# Reading a nanobody interface, one change at a time

The target is a phage tail protein from Mesorhizobium, possibly a single domain of it. The binder is a nanobody, a single antibody domain that usually grips its target with three loops, the CDRs. Here CDR2 and CDR3 do most of the work, and residues are numbered sequentially along each chain, not by an antibody scheme.

Target sequence: MQTFTVELMRDGKAVERAEVQAENAVVAGETWGPVTIPYGEEPDIGEWIRVTHPDGSTTNWFEPAA

Starting nanobody: DVQLVESGGGLVNPGGSLRLSCAASGRTFSDLIFGWFRQAPGKEREFVVAITRRNVTIDAVSLEGRFTISRDNAKNTVYLQINSLRPEDTAVYYCASRRHSRIRSASRPADWDYWGQGTLVTVSS

Structure prediction before any mutation:
Amino acid sequence: MQTFTVELMRDGKAVERAEVQAENAVVAGETWGPVTIPYGEEPDIGEWIRVTHPDGSTTNWFEPAA
Amino acid sequence: DVQLVESGGGLVNPGGSLRLSCAASGRTFSDLIFGWFRQAPGKEREFVVAITRRNVTIDAVSLEGRFTISRDNAKNTVYLQINSLRPEDTAVYYCASRRHSRIRSASRPADWDYWGQGTLVTVSS
């Protein structure tokens, strides 16, 4: 279990933030509900999930799933 | 149905602290996600903080971490601790709850199923 910082991003800005104990970044990213693992660069418009690893510099991003 | 009743509001001095309570009844308390919203005069209802079934807290980034939510499943009660109170915190504070679901955001009032009547917090200026 590690502590991840999970943020709901909206149009390039964090609007909601949680500190989450999880086994991995995907589990942490599901704080707001199920997600999918996309390809490509992090978006700059709309809403998505950013997860920052315990090291403070490694990040992942996910899309909310239906 | 879930019924939510807030208490603990009142007049406080700037720099002070206040703890609000939200008593919940009806559906099984442990299955619910809880949150606090506030509405200042002339403004839209604003998300403050939420707590999930697994005690993960979700903060509004803009509020700088001055608000702490907790839950006591034995007492069916949710709390909001407000620290370093400022005149801008003057508002009616609402407790809200929602069923476990695939939420995308805690900050949208339309996504919350049940609401209390609100409790007024006034911070003197």

A structure prediction model produced every pose and every binding outcome described here; nothing was measured in a lab.

In the starting pose, CDR2 and the framework residue just after it run beside the target strand containing A14 to V20. Binder residues D59 and V61 pair backbone to backbone with target R17 and V15, and I58 lies against target W32. CDR3 reaches over the rest of the site: I103 meets W32, R102 and R104 rest on prolines P34 and P64, and S105, A106 and S107 gather around E16. Each candidate below changes the best design so far.

## 1. S107D

Problem: S107, in CDR3, holds target E16 with hydrogen bonds from both its backbone and its side chain, and also lies against it. Can an acid do the serine's job?

Solution: Computed binding goes down sharply, and the starting design stays the best so far. The model no longer finds a placement it trusts, so there are no new contacts to read. A likely reason is charge: D107 would put a second negative group beside E16.

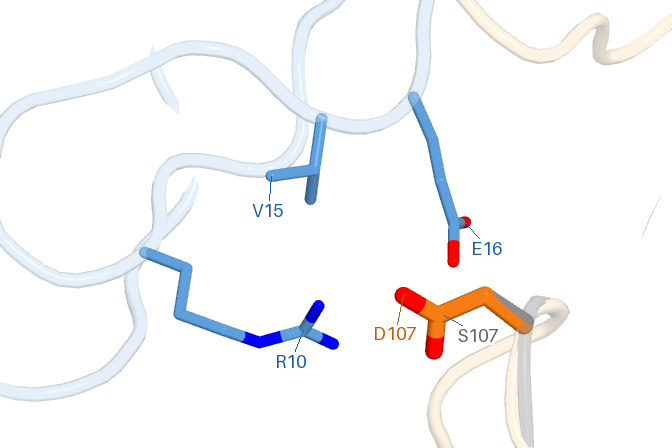
S107D laid onto the earlier design's pose, with the old side chain in gray, the new one in orange, and target residues R10, V15 and E16 in blue. Dashes in these pictures mark polar contacts in a single prediction; the text goes by what most predictions agree on, which may be fewer bonds.

## 2. V56H + T57Y

Problem: These neighbors in CDR2 only graze the target, V56 near A18, E19, V20 and T31, and T57 near R17, A18 and E19. Would larger rings make more of the space?

Solution: The pair is computed to be strongly unfavorable, and the best design so far is unchanged. Again the model gives no reliable pose. The added bulk may crowd the strand, but the two changes came together, so neither can be blamed alone.

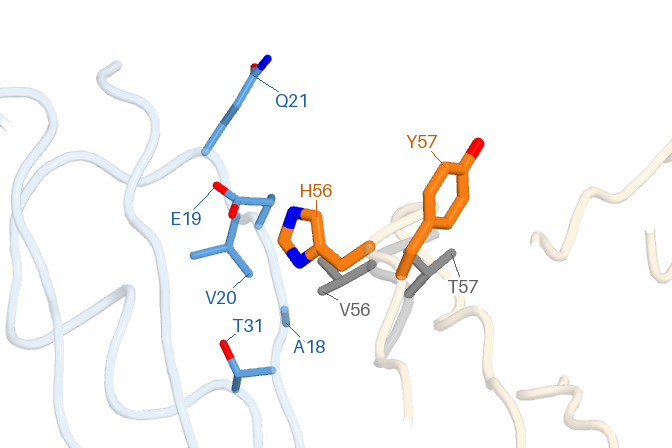
V56H and T57Y near target residues A18, E19, V20, Q21 and T31.

## 3. D59I + S105T

Problem: D59, in CDR2, pairs with R17 through its backbone, while its side chain makes no recorded contact. S105, in CDR3, hydrogen-bonds to E16. What happens when the first becomes greasy and the second gains a methyl group?

Solution: Computed binding goes up, and both changes are carried forward. I59 keeps the backbone pairing and now also lies against R17, while T105 keeps the bond to E16. The extra contact with the long arginine side chain may help, though this candidate alone can't separate the two changes.

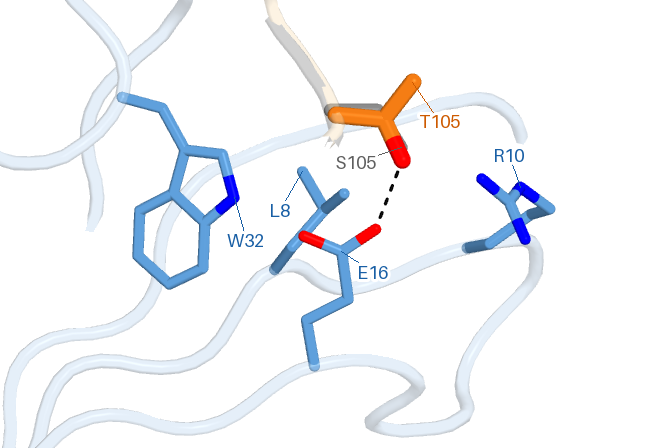
S105T near target residues L8, R10, E16 and W32.

## 4. I58V

Problem: I58, in CDR2, nestles against E16, T31 and W32 of the target. Is the slightly smaller valine enough?

Solution: This one is computed to be unfavorable, so I58 stays. V58 still meets E16 and W32 but loses T31. The simplest reading is size: with less side chain, valine covers less of the surface.

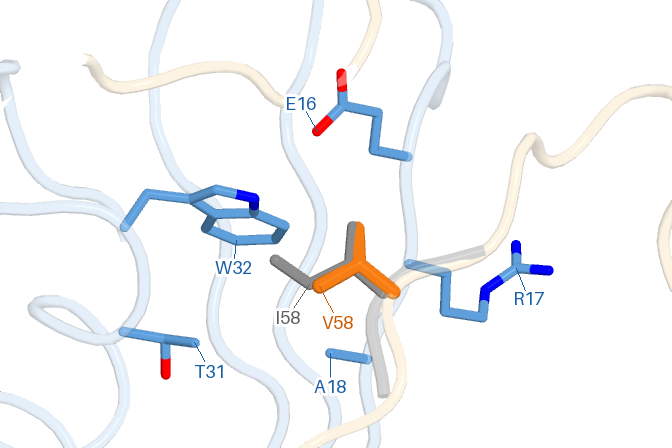
I58V near target residues E16, R17, A18, T31 and W32.

## 5. R104H

Problem: R104, in CDR3, rests on target P64. Can a shorter, ring-shaped side chain serve as well?

Solution: Computed binding goes up, and H104 joins the best design so far. The histidine stays against P64 and adds a hydrogen bond to target E47, while I58 loses its contact with T31. The new polar contact with an acidic residue may be what helps.

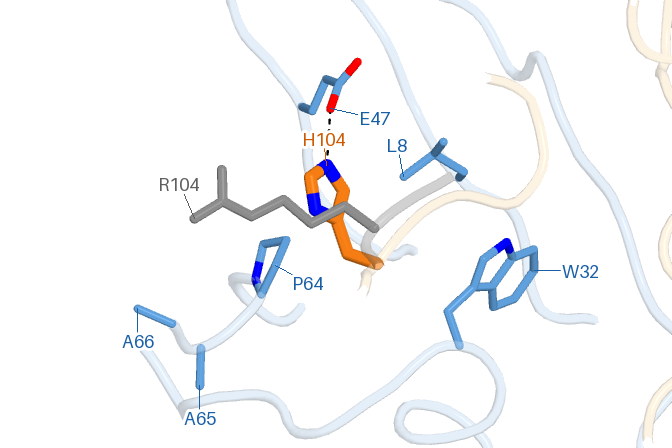
R104H near target residues L8, W32, E47, P64, A65 and A66.

## 6. I59D

Problem: I59 came in together with S105T. It pairs with R17 through its backbone and covers it with its side chain. What if this position alone goes back to aspartate?

Solution: Computed binding goes down, and I59 stays. D59 keeps the backbone pairing but loses the side-chain contact. Aspartate is probably too short to cover R17 well, even though its charge is opposite. This also isolates a benefit of I59 over aspartate.

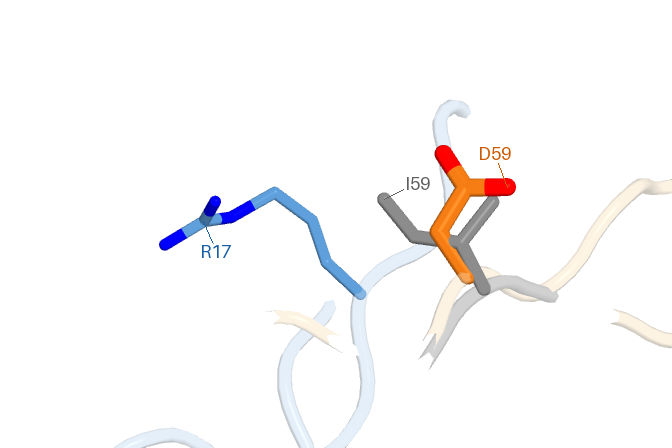
I59D beside target residue R17.

## 7. I103F

Problem: I103, in CDR3, now only skims W32 and G33 of the target. Does an aromatic ring suit this spot?

Solution: The change is computed to be favorable, and F103 is carried forward. It lies against W32 and pairs with it backbone to backbone. A broad, flat, greasy ring is a natural partner for tryptophan, which probably explains the gain.

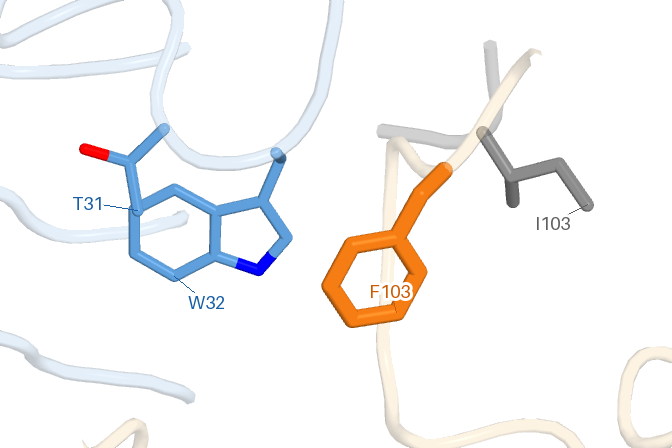
I103F near target residues T31 and W32.

## 8. S107V

Problem: S107 still bonds to E16 through both backbone and side chain. Valine is close to serine in size but has no polar group. Does that matter?

Solution: It appears to matter a great deal: computed binding drops steeply, and S107 stays. The model offers no dependable pose. Valine can't replace the side-chain hydrogen bond, so E16 would probably be left facing a greasy group.

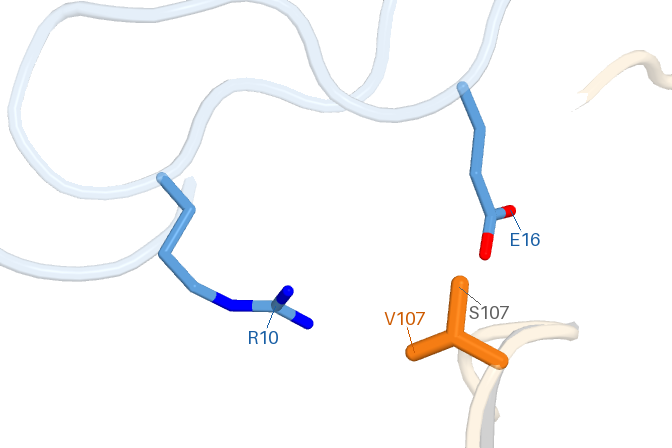
S107V near target residues R10 and E16.

## 9. I59E

Problem: I59 covers R17, and aspartate has already been tried here. Glutamate carries the same charge on a longer side chain. Does the extra length change the answer?

Solution: Computed binding holds level, so the best design so far keeps I59. E59 retains both the backbone pairing and the contact against R17. Length seems to be the difference from aspartate, since glutamate can still cover the arginine.

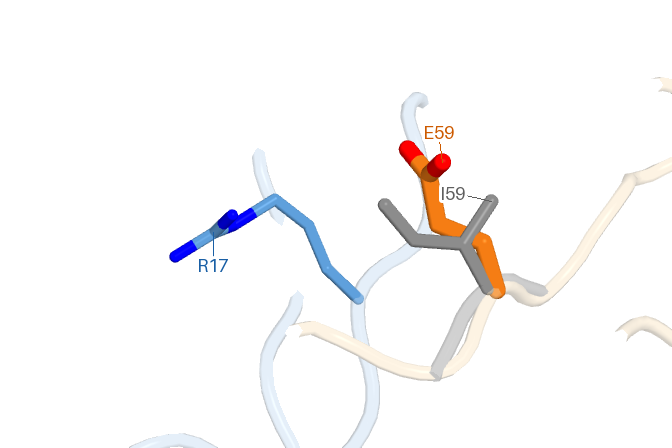
I59E beside target residue R17.

## 10. T57N + I58P

Problem: T57 grazes R17, A18 and E19, while I58 rests on W32. Can this stretch of CDR2 take an asparagine and a proline?

Solution: The pair is computed to be strongly unfavorable and is dropped. No trustworthy pose emerges. Proline stiffens the backbone and may disturb the neighboring strand pairing, but the candidate doesn't show which change does the harm.

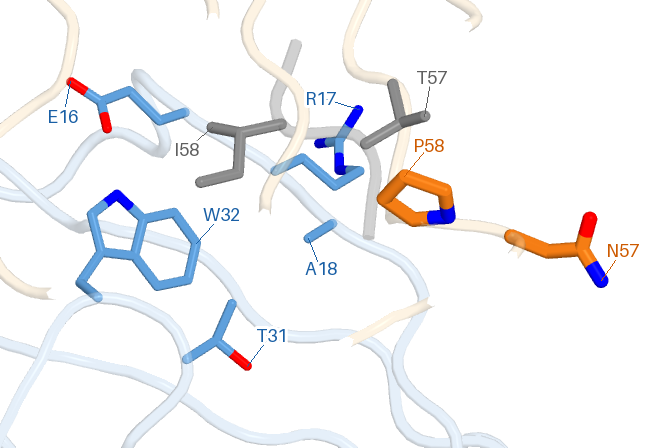
T57N and I58P laid onto the earlier design's pose, near target residues E16, R17, A18, T31 and W32.

## 11. I59D + T105R

Problem: I59 covers R17, and T105 hydrogen-bonds to E16. Aspartate returns at 59, this time with a long, positive arginine at 105. Can the arginine make up for it?

Solution: Computed binding goes down, and neither change is kept. R105 forms a salt bridge with E47 and lies against L8, but it also sits near the target's own positive R10. H104 loses its contacts with E47 and P64, and D59 again leaves R17 uncovered. Since aspartate lowered computed binding on its own earlier, the arginine at least doesn't rescue it.

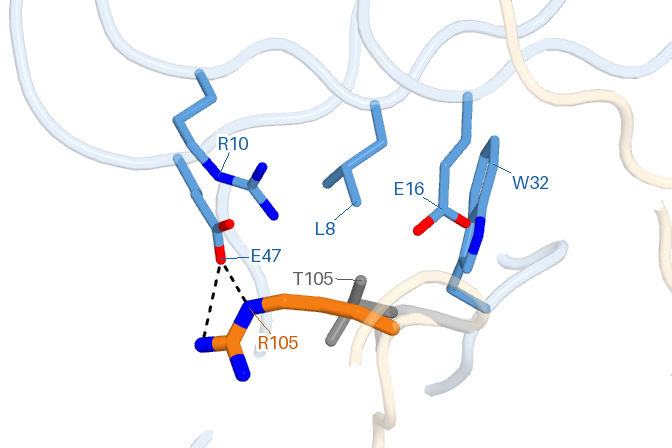
T105R near target residues L8, R10, E16, W32 and E47.

## 12. R102G

Problem: R102, in CDR3, uses its side chain to hydrogen-bond to the backbone of target A66. What happens if that side chain is removed entirely?

Solution: Computed binding goes up, and G102 is carried forward. G102 itself only brushes W32, G33 and P34. Elsewhere, I58 regains E16 and T31, and binder F47 reaches E16, while H104 gives up E47 and P64 and T105 gives up its bond to E16. Glycine's small size and flexibility may let the rest of the interface settle better.

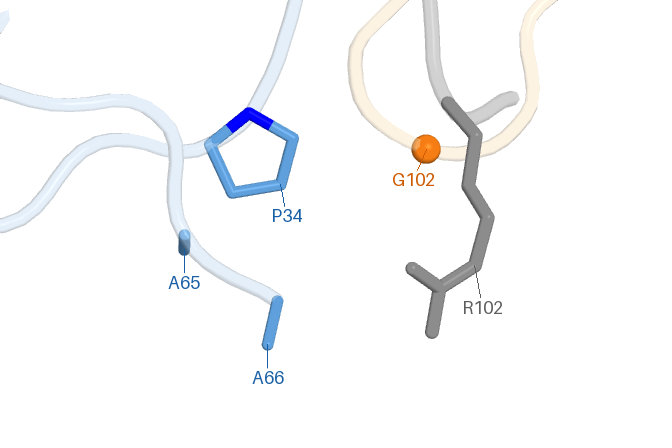
R102G near target residues P34, A65 and A66.

## 13. G102T

Problem: G102 brushes W32, G33 and P34. Can a modest side chain return here?

Solution: The change is computed to be unfavorable, and glycine stays. T102 grazes W32 and A66, while I58 and S107 both lose packing against E16. As with the arginine, a side chain here may restrict the loop.

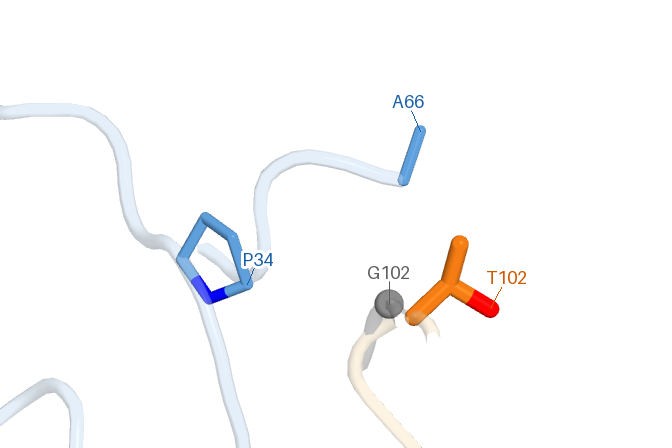
G102T near target residues P34 and A66.

## 14. I58R + H104V

Problem: I58 lies against E16, T31 and W32, and H104 now pairs with W32 backbone to backbone. Could a charge facing E16 and a greasy residue at 104 do better?

Solution: Computed binding goes down sharply, and the best design so far stands. R58 does form a salt bridge with E16 and still touches W32, V104 rests on P64, and binder E64 bridges to R17. Yet F103 loses L8, W32 and G33. The new charge pairs probably don't repay that lost greasy contact, though the blame can't be divided between the two changes.

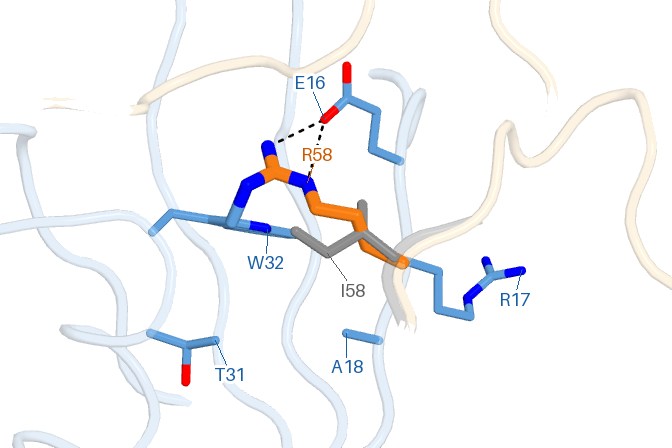
I58R near target residues E16, R17, A18, T31 and W32.

## 15. G102V + H104Y

Problem: G102 makes only light contact, and H104 pairs with the backbone of W32. What do a branched side chain and a larger ring do here?

Solution: The pair is computed to be highly unfavorable, and both positions stay as they were. Y104 hydrogen-bonds to E47, but V102 merely grazes W32, F103 loses L8, I58 loses T31 and F47 loses E16. Added bulk in CDR3 may be shifting the loop, and the two effects remain tangled.

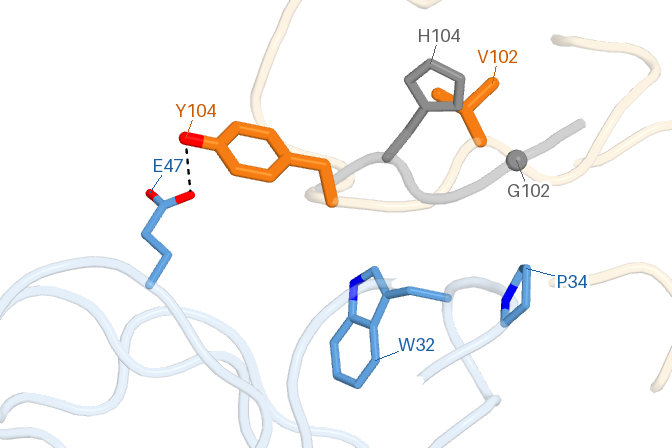
G102V and H104Y near target residues W32, P34 and E47.

## 16. I58V + I59M

Problem: I58 fills the space by E16, T31 and W32, while I59 covers R17. Will two other greasy residues fill the same space?

Solution: They don't in the model: computed binding falls a long way, and both isoleucines stay. M59 keeps its contacts with R17, but V58 holds only W32, and F103 loses L8 and W32. The smaller valine is a plausible culprit, as it was unfavorable alone in an earlier design, but methionine's share is unknown.

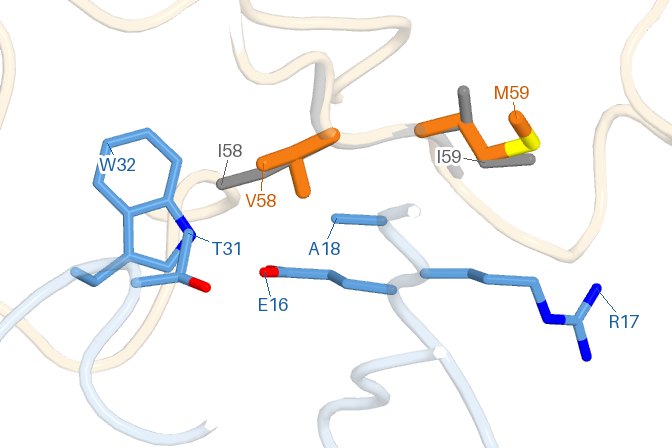
I58V and I59M near target residues E16, R17, A18, T31 and W32.

## 17. I59L

Problem: I59 pairs with R17 and covers it. Does the exact shape of the greasy side chain matter?

Solution: Hardly at all: computed binding is essentially unchanged, and I59 stays. L59 keeps the backbone pairing, although its side chain no longer registers against R17. The contacts don't explain why that loss costs nothing.

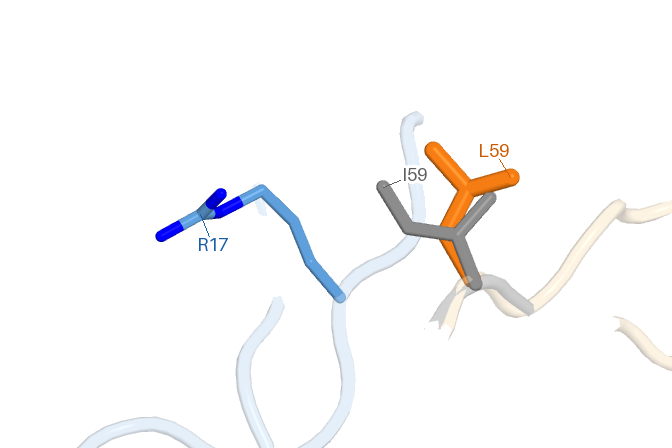
I59L beside target residue R17.

## The final design

The overall best carries D59I + R102G + I103F + R104H + S105T, and its computed binding is far better than the starting design's. The model is confident in this interface.

Final nanobody: DVQLVESGGGLVNPGGSLRLSCAASGRTFSDLIFGWFRQAPGKEREFVVAITRRNVTIIAVSLEGRFTISRDNAKNTVYLQINSLRPEDTAVYYCASRRHSGFHTASRPADWDYWGQGTLVTVSS

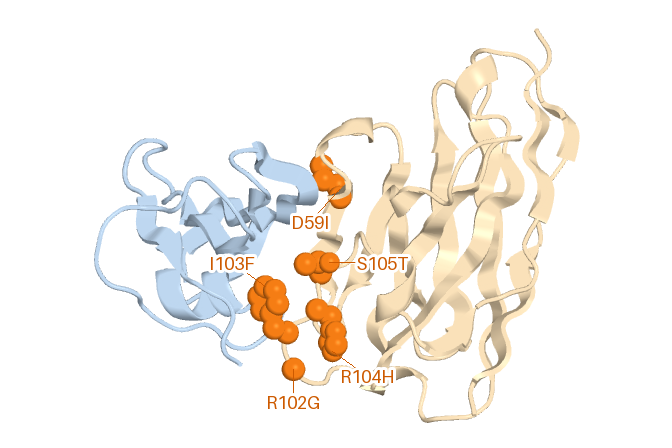
The whole final complex, with the target in pale blue, the binder in pale orange, and the side chains that differ from the start as orange spheres.

## What this target wants from a binder

The predictions favor a greasy center built on target W32. F103 is the main piece, touching L8, W32, G33, P34, V35, I49 and P64 in the final pose, so an aromatic residue suits that position. I58 supports it against E16, T31 and W32. Valine is predicted to be weaker there, and the candidates with arginine or proline also did badly, though each carried a second change.

Along the target strand, the backbone pairing of I59 with R17 and of V61 with V15 is worth preserving. At 59, isoleucine, leucine and glutamate come out about equal, while the shorter aspartate is unfavorable.

Near E16, the predictions favor a small polar residue at 107: serine works, while an acid or a purely greasy valine is strongly unfavorable. Position 102 does best as glycine, with arginine and threonine both worse. Histidine is preferred to arginine at 104, but its alternatives, valine and tyrosine, were tried only alongside other changes. The value of threonine at 105 was never isolated either.

The broader lesson is that a new salt bridge or hydrogen bond is not enough by itself. Several candidates gained one and were still predicted to bind less well, often as greasy contacts elsewhere slipped away.